An arginine flanked by acidic and nonpolar binder side chains stands out in this site on a MarR family DNA-binding transcriptional regulator from Catenuloplanes.

Target sequence: MTEKTGEPASDAQILGRVASALRRADLAMLAVKERPLRKLGTSGSLYAVLVNLHVKPGQTAAELARVVGVTPQAIQPLVSKLVERGWVERRSHARHAGIQELHLTDEGLRETGRADRVMAHLDDHLRTSLGPADYDRLADLLGRVVDHLADWSPPADA

Starting minibinder, 81 residues: MEEFLDALRSGNEAAFNQEAYDVMMDFFDENGDEESLDEALELFGKAIRVYAREEGKEELRRLAERIEELYERVQREAENQ

Computed backbone of the complex, before any changes:
């Protein structure tokens, strides 16, 4: 089969790409984690904010947007919801009065722990289902994908 | 909602980005009761799994119709409060 000008690759070629597999795996994870997280009053996106503030307290909303992978506009309602619930608090930056740092409250830390137990259980399921060796290899390969993408440049075409 | 449903019907990945999903689920969480939220979680979960397993656009269209019906029901109930 010769290549056709302007046509995309075949279905099998596209579906066999790592990028397609990663997207589908991510969507499958979303599909299973949302119900238990929402029953706890959180969500995948709220959990991502909470766990990142646990790991590195004092981040700004802009820093969280970058780490969580959402737009600056999308992070604001997430932060506002967590502040309204008393799980996150804003503190003024010691050197820059116009900058607010975000921190977990004691209640926020407890609620992050409850949500994290759900996510840890999901992770244990993956580790058991794949087996520890394949699980560790997958994590290593994903890390290497991230590292090698820094060297990619788009093709020079019109 | 209409843009989301159109993307879902077409199998467009835009329907499955985290931001759009959060907006839709927040609507059901804030305006529906526990049963409505459970139904939304089930329908959206099925739609995601259909897309993730590449089971075809006809099933996605059917799920989009069920999601639209649920959305309209919850919206009417919220307006009657």
């Amino acid at each position: 089969m010769t290549e056709k000008t302007g046509e995309p690759a075949s279905d099998a070629q596209i579906l066999g790409r790592v990028a397609s597999a990663l997207r589908r795996a991510d969507l499958a994870m979303l599909a299973v984690k949302e119900r238990p997280l929402r029953k706890l009053g959180t969500s995948g996106s709220l959990y991502a904010v909470l766990v990142n503030l646990h790991v590195k307290p004092g981040q700004t909303a802009a820093e969280l947007a970058r780490v969580v992978g959402v737009t600056p506009q999308a992070i604001q309602p997430l932060v506002s919801k967590l502040v309204e619930r008393g799980w996150v608090e804003r503190r003024s930056h010691a050197r820059h009065a116009g900058i607010q740092e975000l921190h977990l409250t004691d209640e926020g830390l407890r609620e992050t722990g409850r949500a994290d137990r759900v996510m840890a259980h999901l992770d244990d399921h993956l580790r058991t289902s794949l087996g520890p060796a394949d699980y560790d290899r997958l994590a290593d390969l994903l890390g290497r994908v991230v590292d090698h993408l820094a060297d990619w440049s788009p093709p020079a075409d019109a | 909602m209409e843009e989301f449903l159109d993307a879902l019907r077409s199998g467009n990945e835009a329907a499955f980005n985290q931001e759009a999903y959060d907006v839709m689920m927040d609507f059901f969480d804030e305006n529906g009761d526990e049963e409505s939220l459970d139904e939304a979680l089930e329908l959206f979960g099925k739609a995601i799994r259909v897309y993730a397993r590449e089971e075809g656009k006809e099933e996605l269209r059917r799920l989009a119709e069920r999601i639209e019906e649920l959305y309209e029901r919850v919206q009417r109930e919220a307006e009657n409060q």

Every structure and effect reported here comes from computational prediction, not measurement.

The arginine, target R38, lies on a helical surface where basic residues (R23, R24, R35, K39) border a nonpolar patch (L27, L30, A31). The binder meets it with helices 2 and 3 and nearby loops. Each trial edits the incumbent, the best binder so far.

## Trial 1: N17S/L41F

With N17S/L41F, affinity for the target will probably stay put. Loop residue 17 only grazes target R23 in either form, and F41 in helix 3 rests against target E34, R35 and R38 as leucine does. The starting design remains the incumbent.

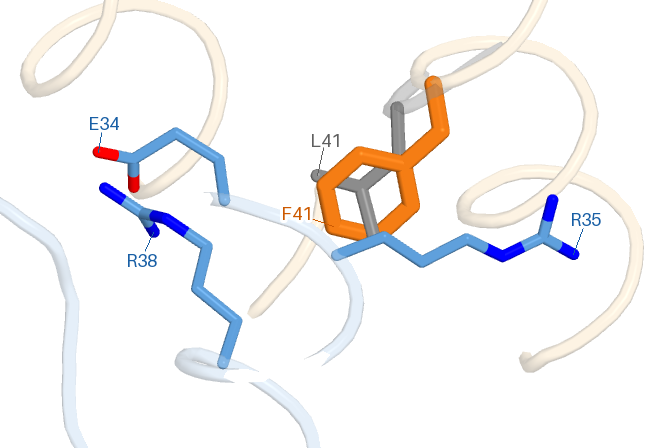
L41F beside target E34, R35 and R38, with the old side chain gray, the new one orange and target residues blue. Only one of the repeated predictions is pictured each time, with dashes for its possible hydrogen bonds; the discussion ignores those that don't recur across predictions.

## Trial 2: E54V

Against the incumbent, E54V is predicted to leave binding about unchanged, and it is not kept. This loop residue loses its salt bridge to target R24 but still lies against target L15 and R24, suggesting that the charge is dispensable.

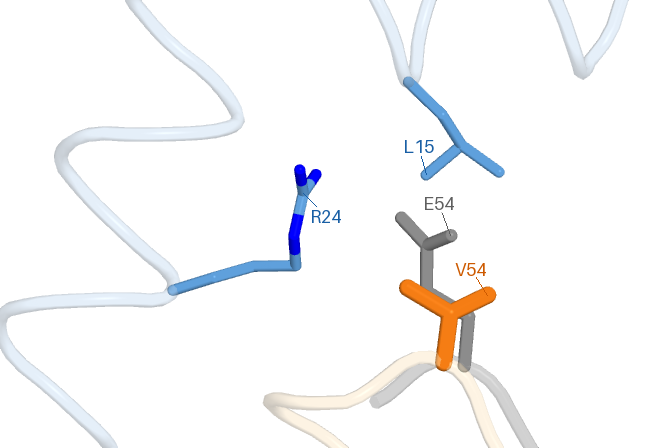
E54V beside target L15 and R24.

## Trial 3: E42W/E54I

Following E42W/E54I, the complex is predicted to be less stable. The edits remove the salt bridges from E42 in helix 3 to target R35 and from E54 to target R24. The variant cannot be placed reliably, and neither edit can be blamed alone.

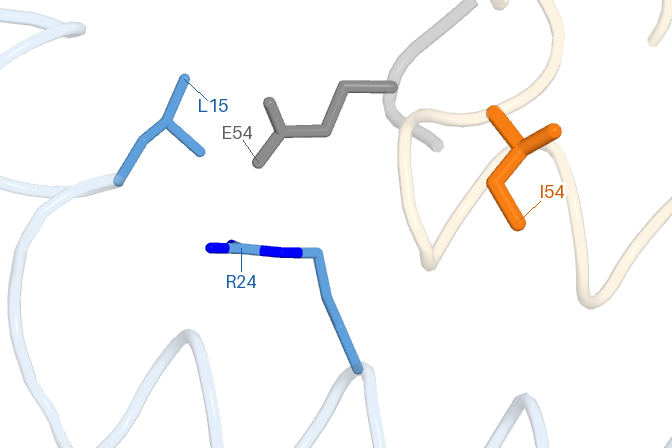
E54I near target L15 and R24, with the variant laid onto the earlier pose.

## Trial 4: Y21W/D38N

With Y21W/D38N, affinity is expected to hold roughly steady, and the incumbent stays. Y21 in helix 2 contacts target L30 and E34, while D38 in helix 3 pairs with target R35 and K39. The variant's placement is uncertain, so this is weak evidence that either residue is replaceable.

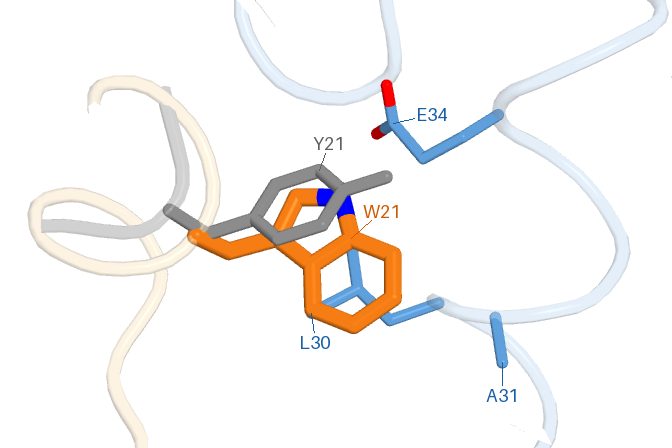
Y21W beside target L30, A31 and E34.

## Trial 5: R9A/D29E

R9A/D29E is predicted to make a better binder and is carried forward. In helix 2, D29 scarcely reaches target R38, whereas the longer glutamate forms a salt bridge. Binder Q18 also gains a hydrogen bond to target E34, and binder E19 leaves target A74. Position 9 in helix 1 has no lasting target contact, so the new bridge is a plausible but unisolated cause.

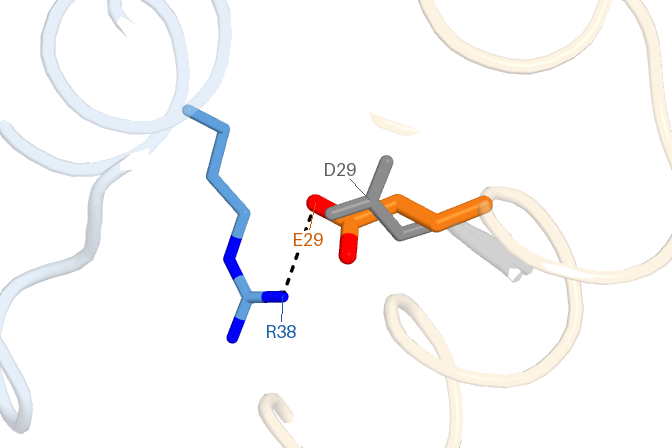
D29E beside target R38.

## Trial 6: N17F/Y51N

Following N17F/Y51N, the modelled complex is far less stable. N17 only brushes target L30, but Y51 in helix 3 covers target L27 and makes a backbone hydrogen bond with target R24. Losing that ring may be costly, although the variant has no dependable pose and N17F could contribute.

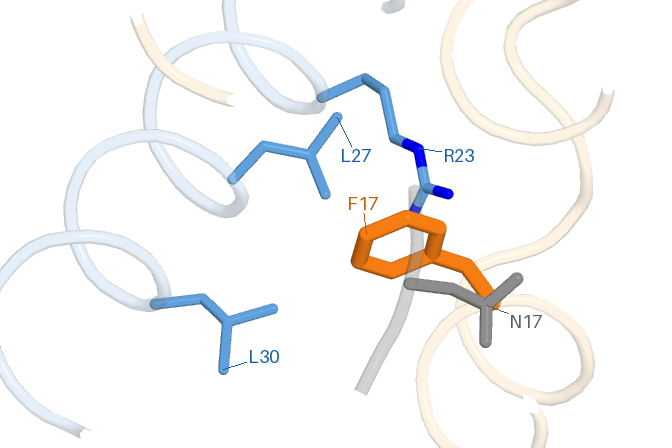
N17F beside target R23, L27 and L30.

## Trial 7: E13D/D26E

With E13D/D26E, predicted affinity stays about level, and neither edit is kept. Loop residue 13 retains its backbone hydrogen bond with target R23 but loses its packing and salt bridge there. In helix 2, residue 26 still pairs with target K81 but no longer with R38. The lost contacts appear expendable.

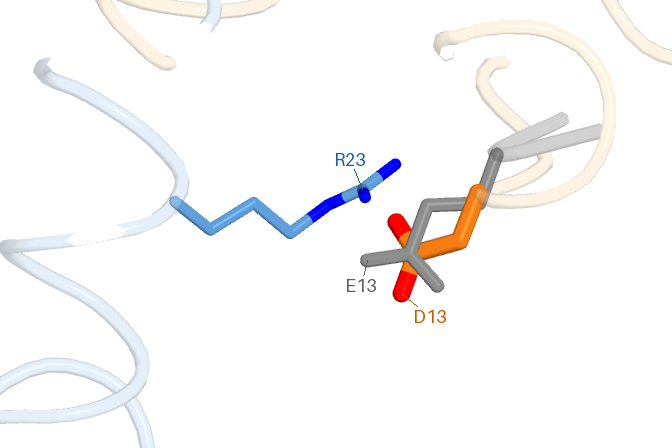
E13D beside target R23.

## Trial 8: D22S/M25Q

Against the incumbent, D22S/M25Q is predicted to give a poorer binder. In helix 2, D22 pairs with target R38 and hydrogen bonds to target S45, while M25 leans on the same arginine. These contacts may outweigh any repulsion between D22 and nearby target E34, but the variant's own contacts are unresolved.

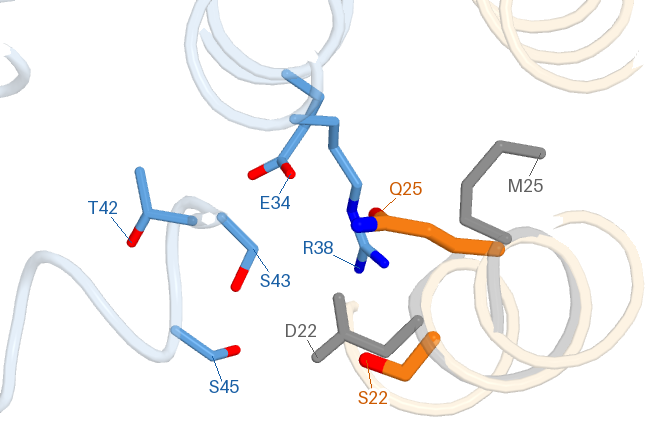
D22S/M25Q near target E34, R38 and S45, with the variant laid onto the earlier pose.

## Trial 9: E13K

Following E13K, the complex is computed to be less stable. E13 holds target R23 through packing, a salt bridge and a backbone hydrogen bond, and lysine keeps none of these, probably because like charges repel. Binder Q18 also loses its bond to target E34, although binder F16 gains contact with target L30.

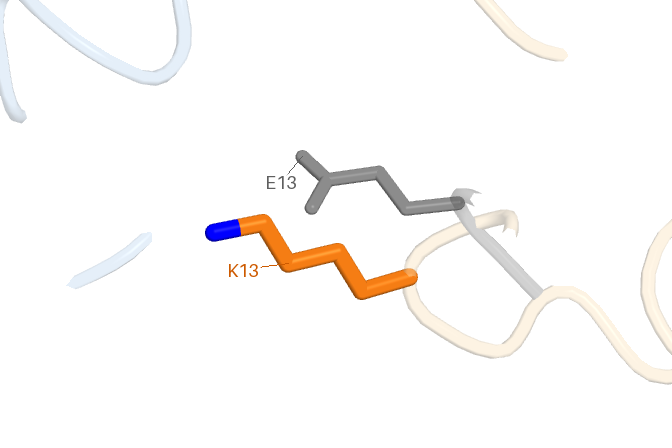
E13K, with the old binder laid onto the new pose and no target residue near enough to draw.

## Trial 10: E13A/N17L

With E13A/N17L, affinity is expected to decrease. Alanine cannot form the salt bridge to target R23, and leucine replaces a polar residue at the edge of target L30. D13 also lacks that bridge without evident cost, so its loss is an incomplete explanation, and the uncertain pose offers no other.

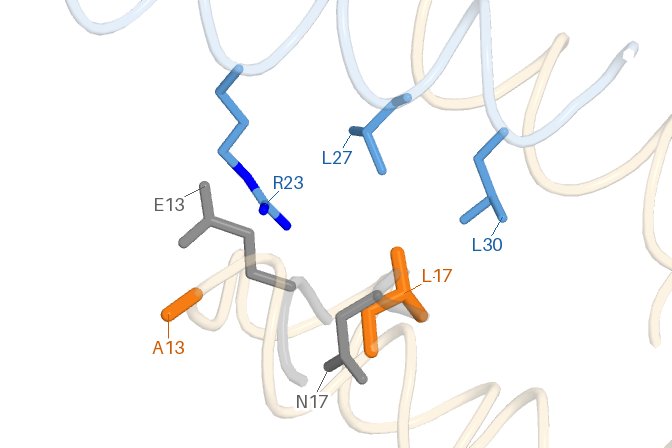
E13A/N17L near target R23, L27 and L30, with the variant laid onto the earlier pose.

## Trial 11: L41F/R49L

L41F/R49L is predicted to improve the binder and becomes the incumbent. In helix 3, R49 only skims target A31 and V32, whereas leucine settles onto target A28 and A31, and binder A52 now meets target R24. F41 keeps leucine's contacts with target R35 and R38. The level result with L41F in trial 1 points toward the nonpolar fit of L49, without isolating it.

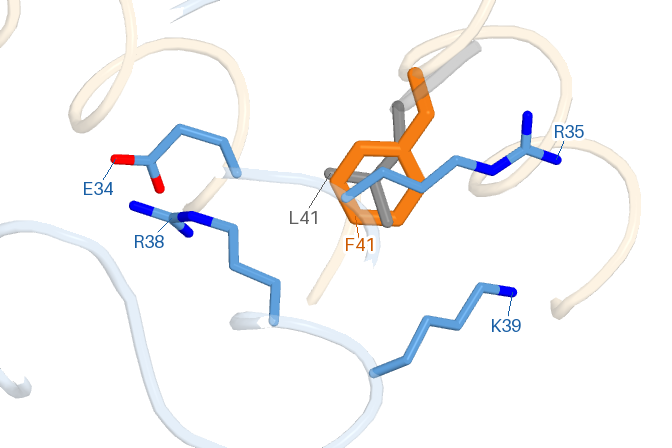
L41F beside target E34, R35, R38 and K39.

## Trial 12: I48V/E54D

Following I48V/E54D, the predicted complex is less stable. V48 in helix 3 preserves contact with target L27 and A31, but D54 loses target R24 and hardly reaches L15. Shorter reach at 54 is a likely cause, though the smaller valine may also matter.

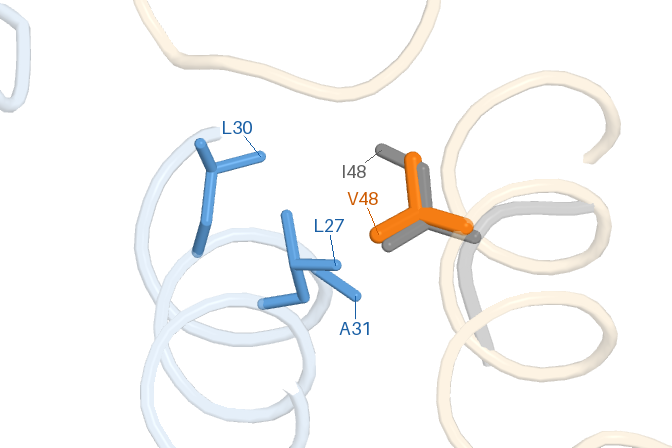
I48V beside target L27, L30 and A31.

## Trial 13: F16E/L49V

With F16E/L49V, affinity is expected to fall sharply. Loop residue F16 covers target L27, whereas glutamate finds no stable partner, and binder residues 13 and 16 both lose their backbone hydrogen bonds with target R23. V49 leaves target A28 and only grazes A31. Binder E19 regains target A74, which apparently cannot offset these losses.

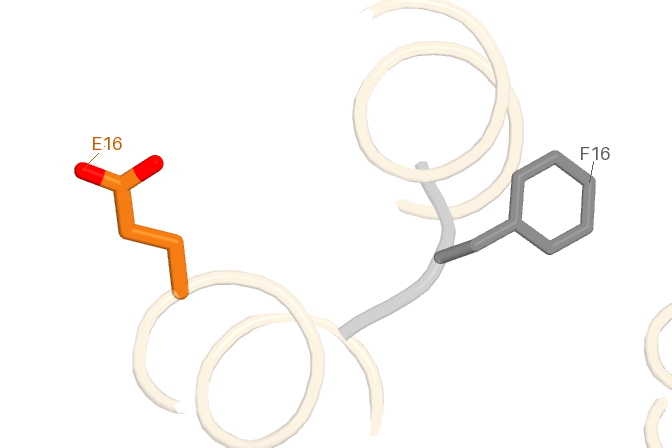
F16E, with the old binder laid onto the new pose and no target residue near enough to draw.

## Trial 14: Q18I/Y51E

Against the incumbent, Q18I/Y51E is predicted to give a much poorer binder. Q18 in helix 2 touches target L30 and makes a hydrogen bond to target E34 that isoleucine's side chain cannot. Y51E exchanges the ring on target L27 for a charge. No reliable pose emerges, but the parallel with trial 6 suggests that Y51 matters.

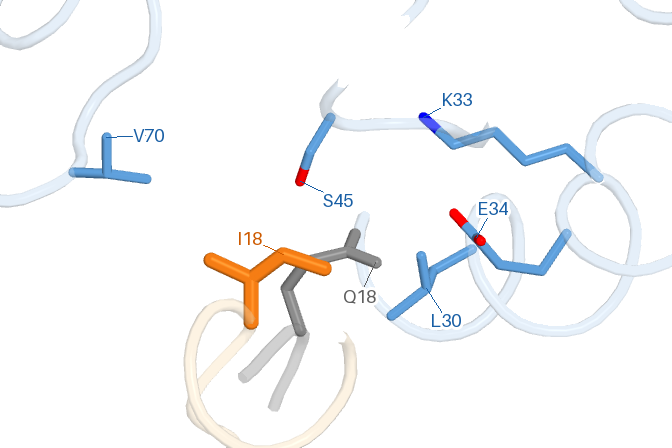
Q18I beside target L30, K33, E34, S45 and V70.

## Trial 15: F41H/E54G

Following F41H/E54G, the modelled complex loses stability. Histidine still lies against target R35 and R38, while glycine gives up target L15 and R24. Lost packing and a more flexible loop could explain this, though the more polar ring at 41 may share responsibility.

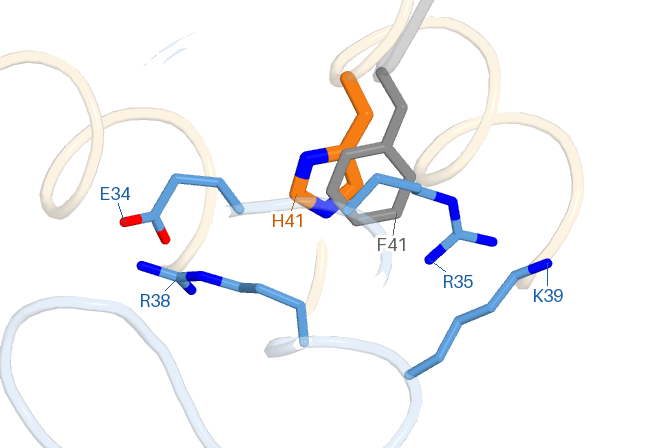
F41H beside target E34, R35, R38 and K39.

## Trial 16: E42D

With E42D, predicted affinity hardly moves, and the incumbent stays. E42 has no persistent target contact in this incumbent, whereas aspartate pairs with target R35. An added salt bridge evidently need not bring a gain.

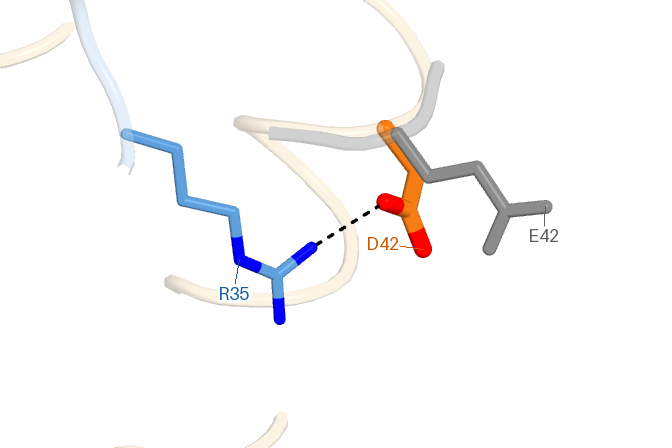
E42D beside target R35.

## Trial 17: E54L

E54L is predicted to make a better binder and is retained. Leucine gives up the salt bridge to target R24 but still nestles against target L15 and R24. It plausibly combines nonpolar character with a reach that valine, aspartate and glycine lack. Isoleucine branches differently and appears only alongside E42W.

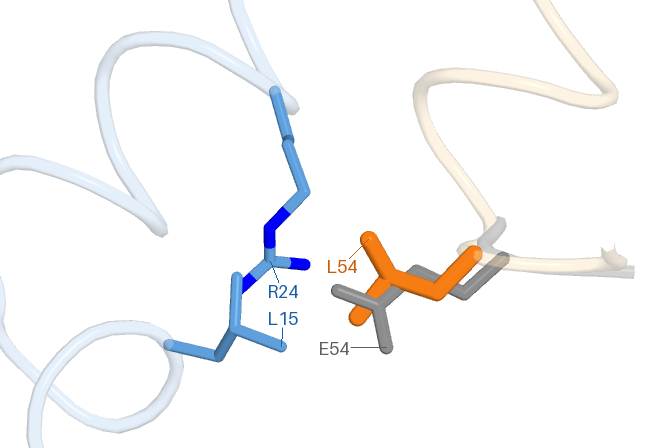
E54L beside target L15 and R24.

## Trial 18: F44L/I67L

Following F44L/I67L, the complex is predicted to be more stable, and both edits are kept. Neither position 44 in helix 3 nor 67 in helix 4 steadily touches the target, before or after. Contacts do not explain the gain, which might reflect packing within the binder.

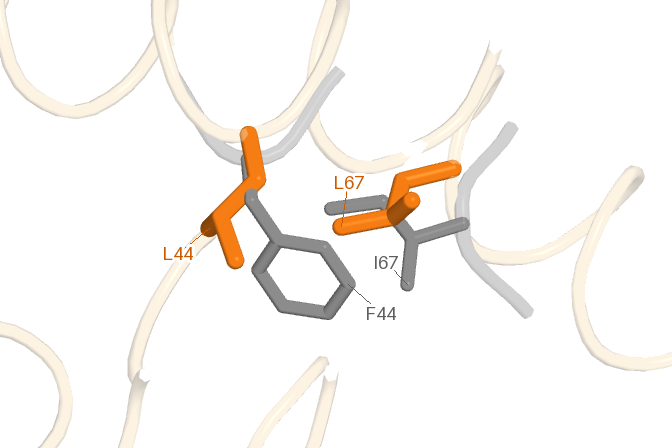
F44L/I67L, with no target residue near enough to draw.

## Trial 19: E42D/R76A

With E42D/R76A, affinity is expected to remain about the same, so the incumbent stands. Position 76 in helix 4 has no consistent target contact. Here E42 pairs with target R35 and aspartate does not, the reverse of trial 16, suggesting a marginal bridge.

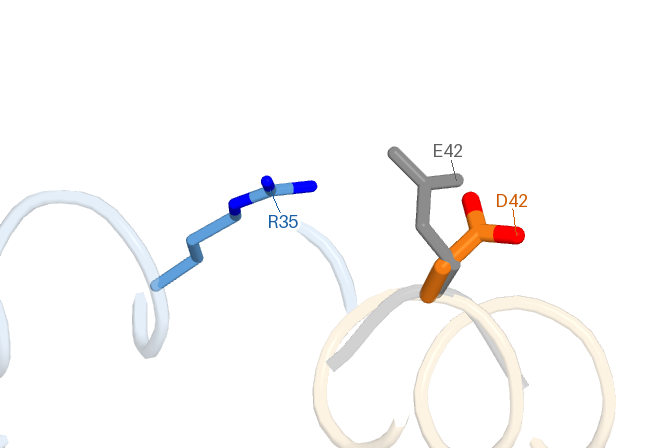
E42D beside target R35.

## Final design and target preferences

The overall best is the trial 18 design, R9A/D29E/L41F/F44L/R49L/E54L/I67L. Its interface is modelled with confidence, and it is predicted to bind far better than the starting design.

Final sequence: MEEFLDALASGNEAAFNQEAYDVMMDFFEENGDEESLDEAFELLGKAILVYARLEGKEELRRLAERLEELYERVQREAENQ

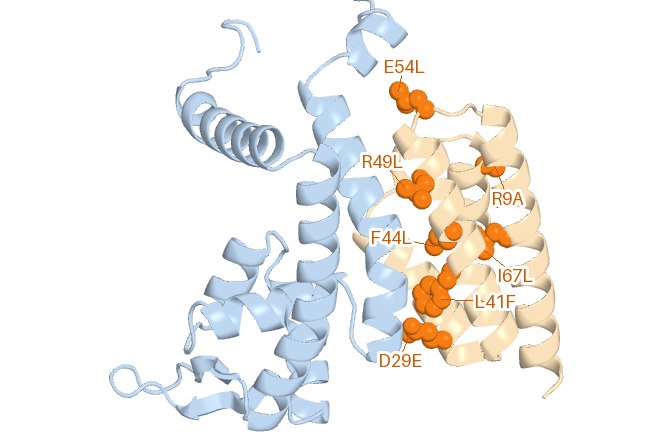
The final complex, with the target pale blue, the binder pale orange and side chains that differ from the start as orange spheres.

The predictions favor nonpolar cover for target L27, A28, L30 and A31, supplied by binder F16, Y21, I48, L49 and Y51. Around target R38, they favor acids at binder positions 22 and 29, with M25 and F41 packed alongside. Binder Q18 offers a hydrogen bond to target E34, and an acid at position 13 suits the loop whose backbone engages target R23. The clearest single gain comes from leucine at binder position 54, against target L15 and R24.

The predictions disfavor lysine at binder position 13. Paired edits also argue, less directly, against polar replacements for F16 or Y51, losing D22 and M25 together, and glycine or aspartate at 54. Although the site is basic, a salt bridge from binder position 42 or 54 appears to add little, so close nonpolar packing deserves as much attention as charge pairing.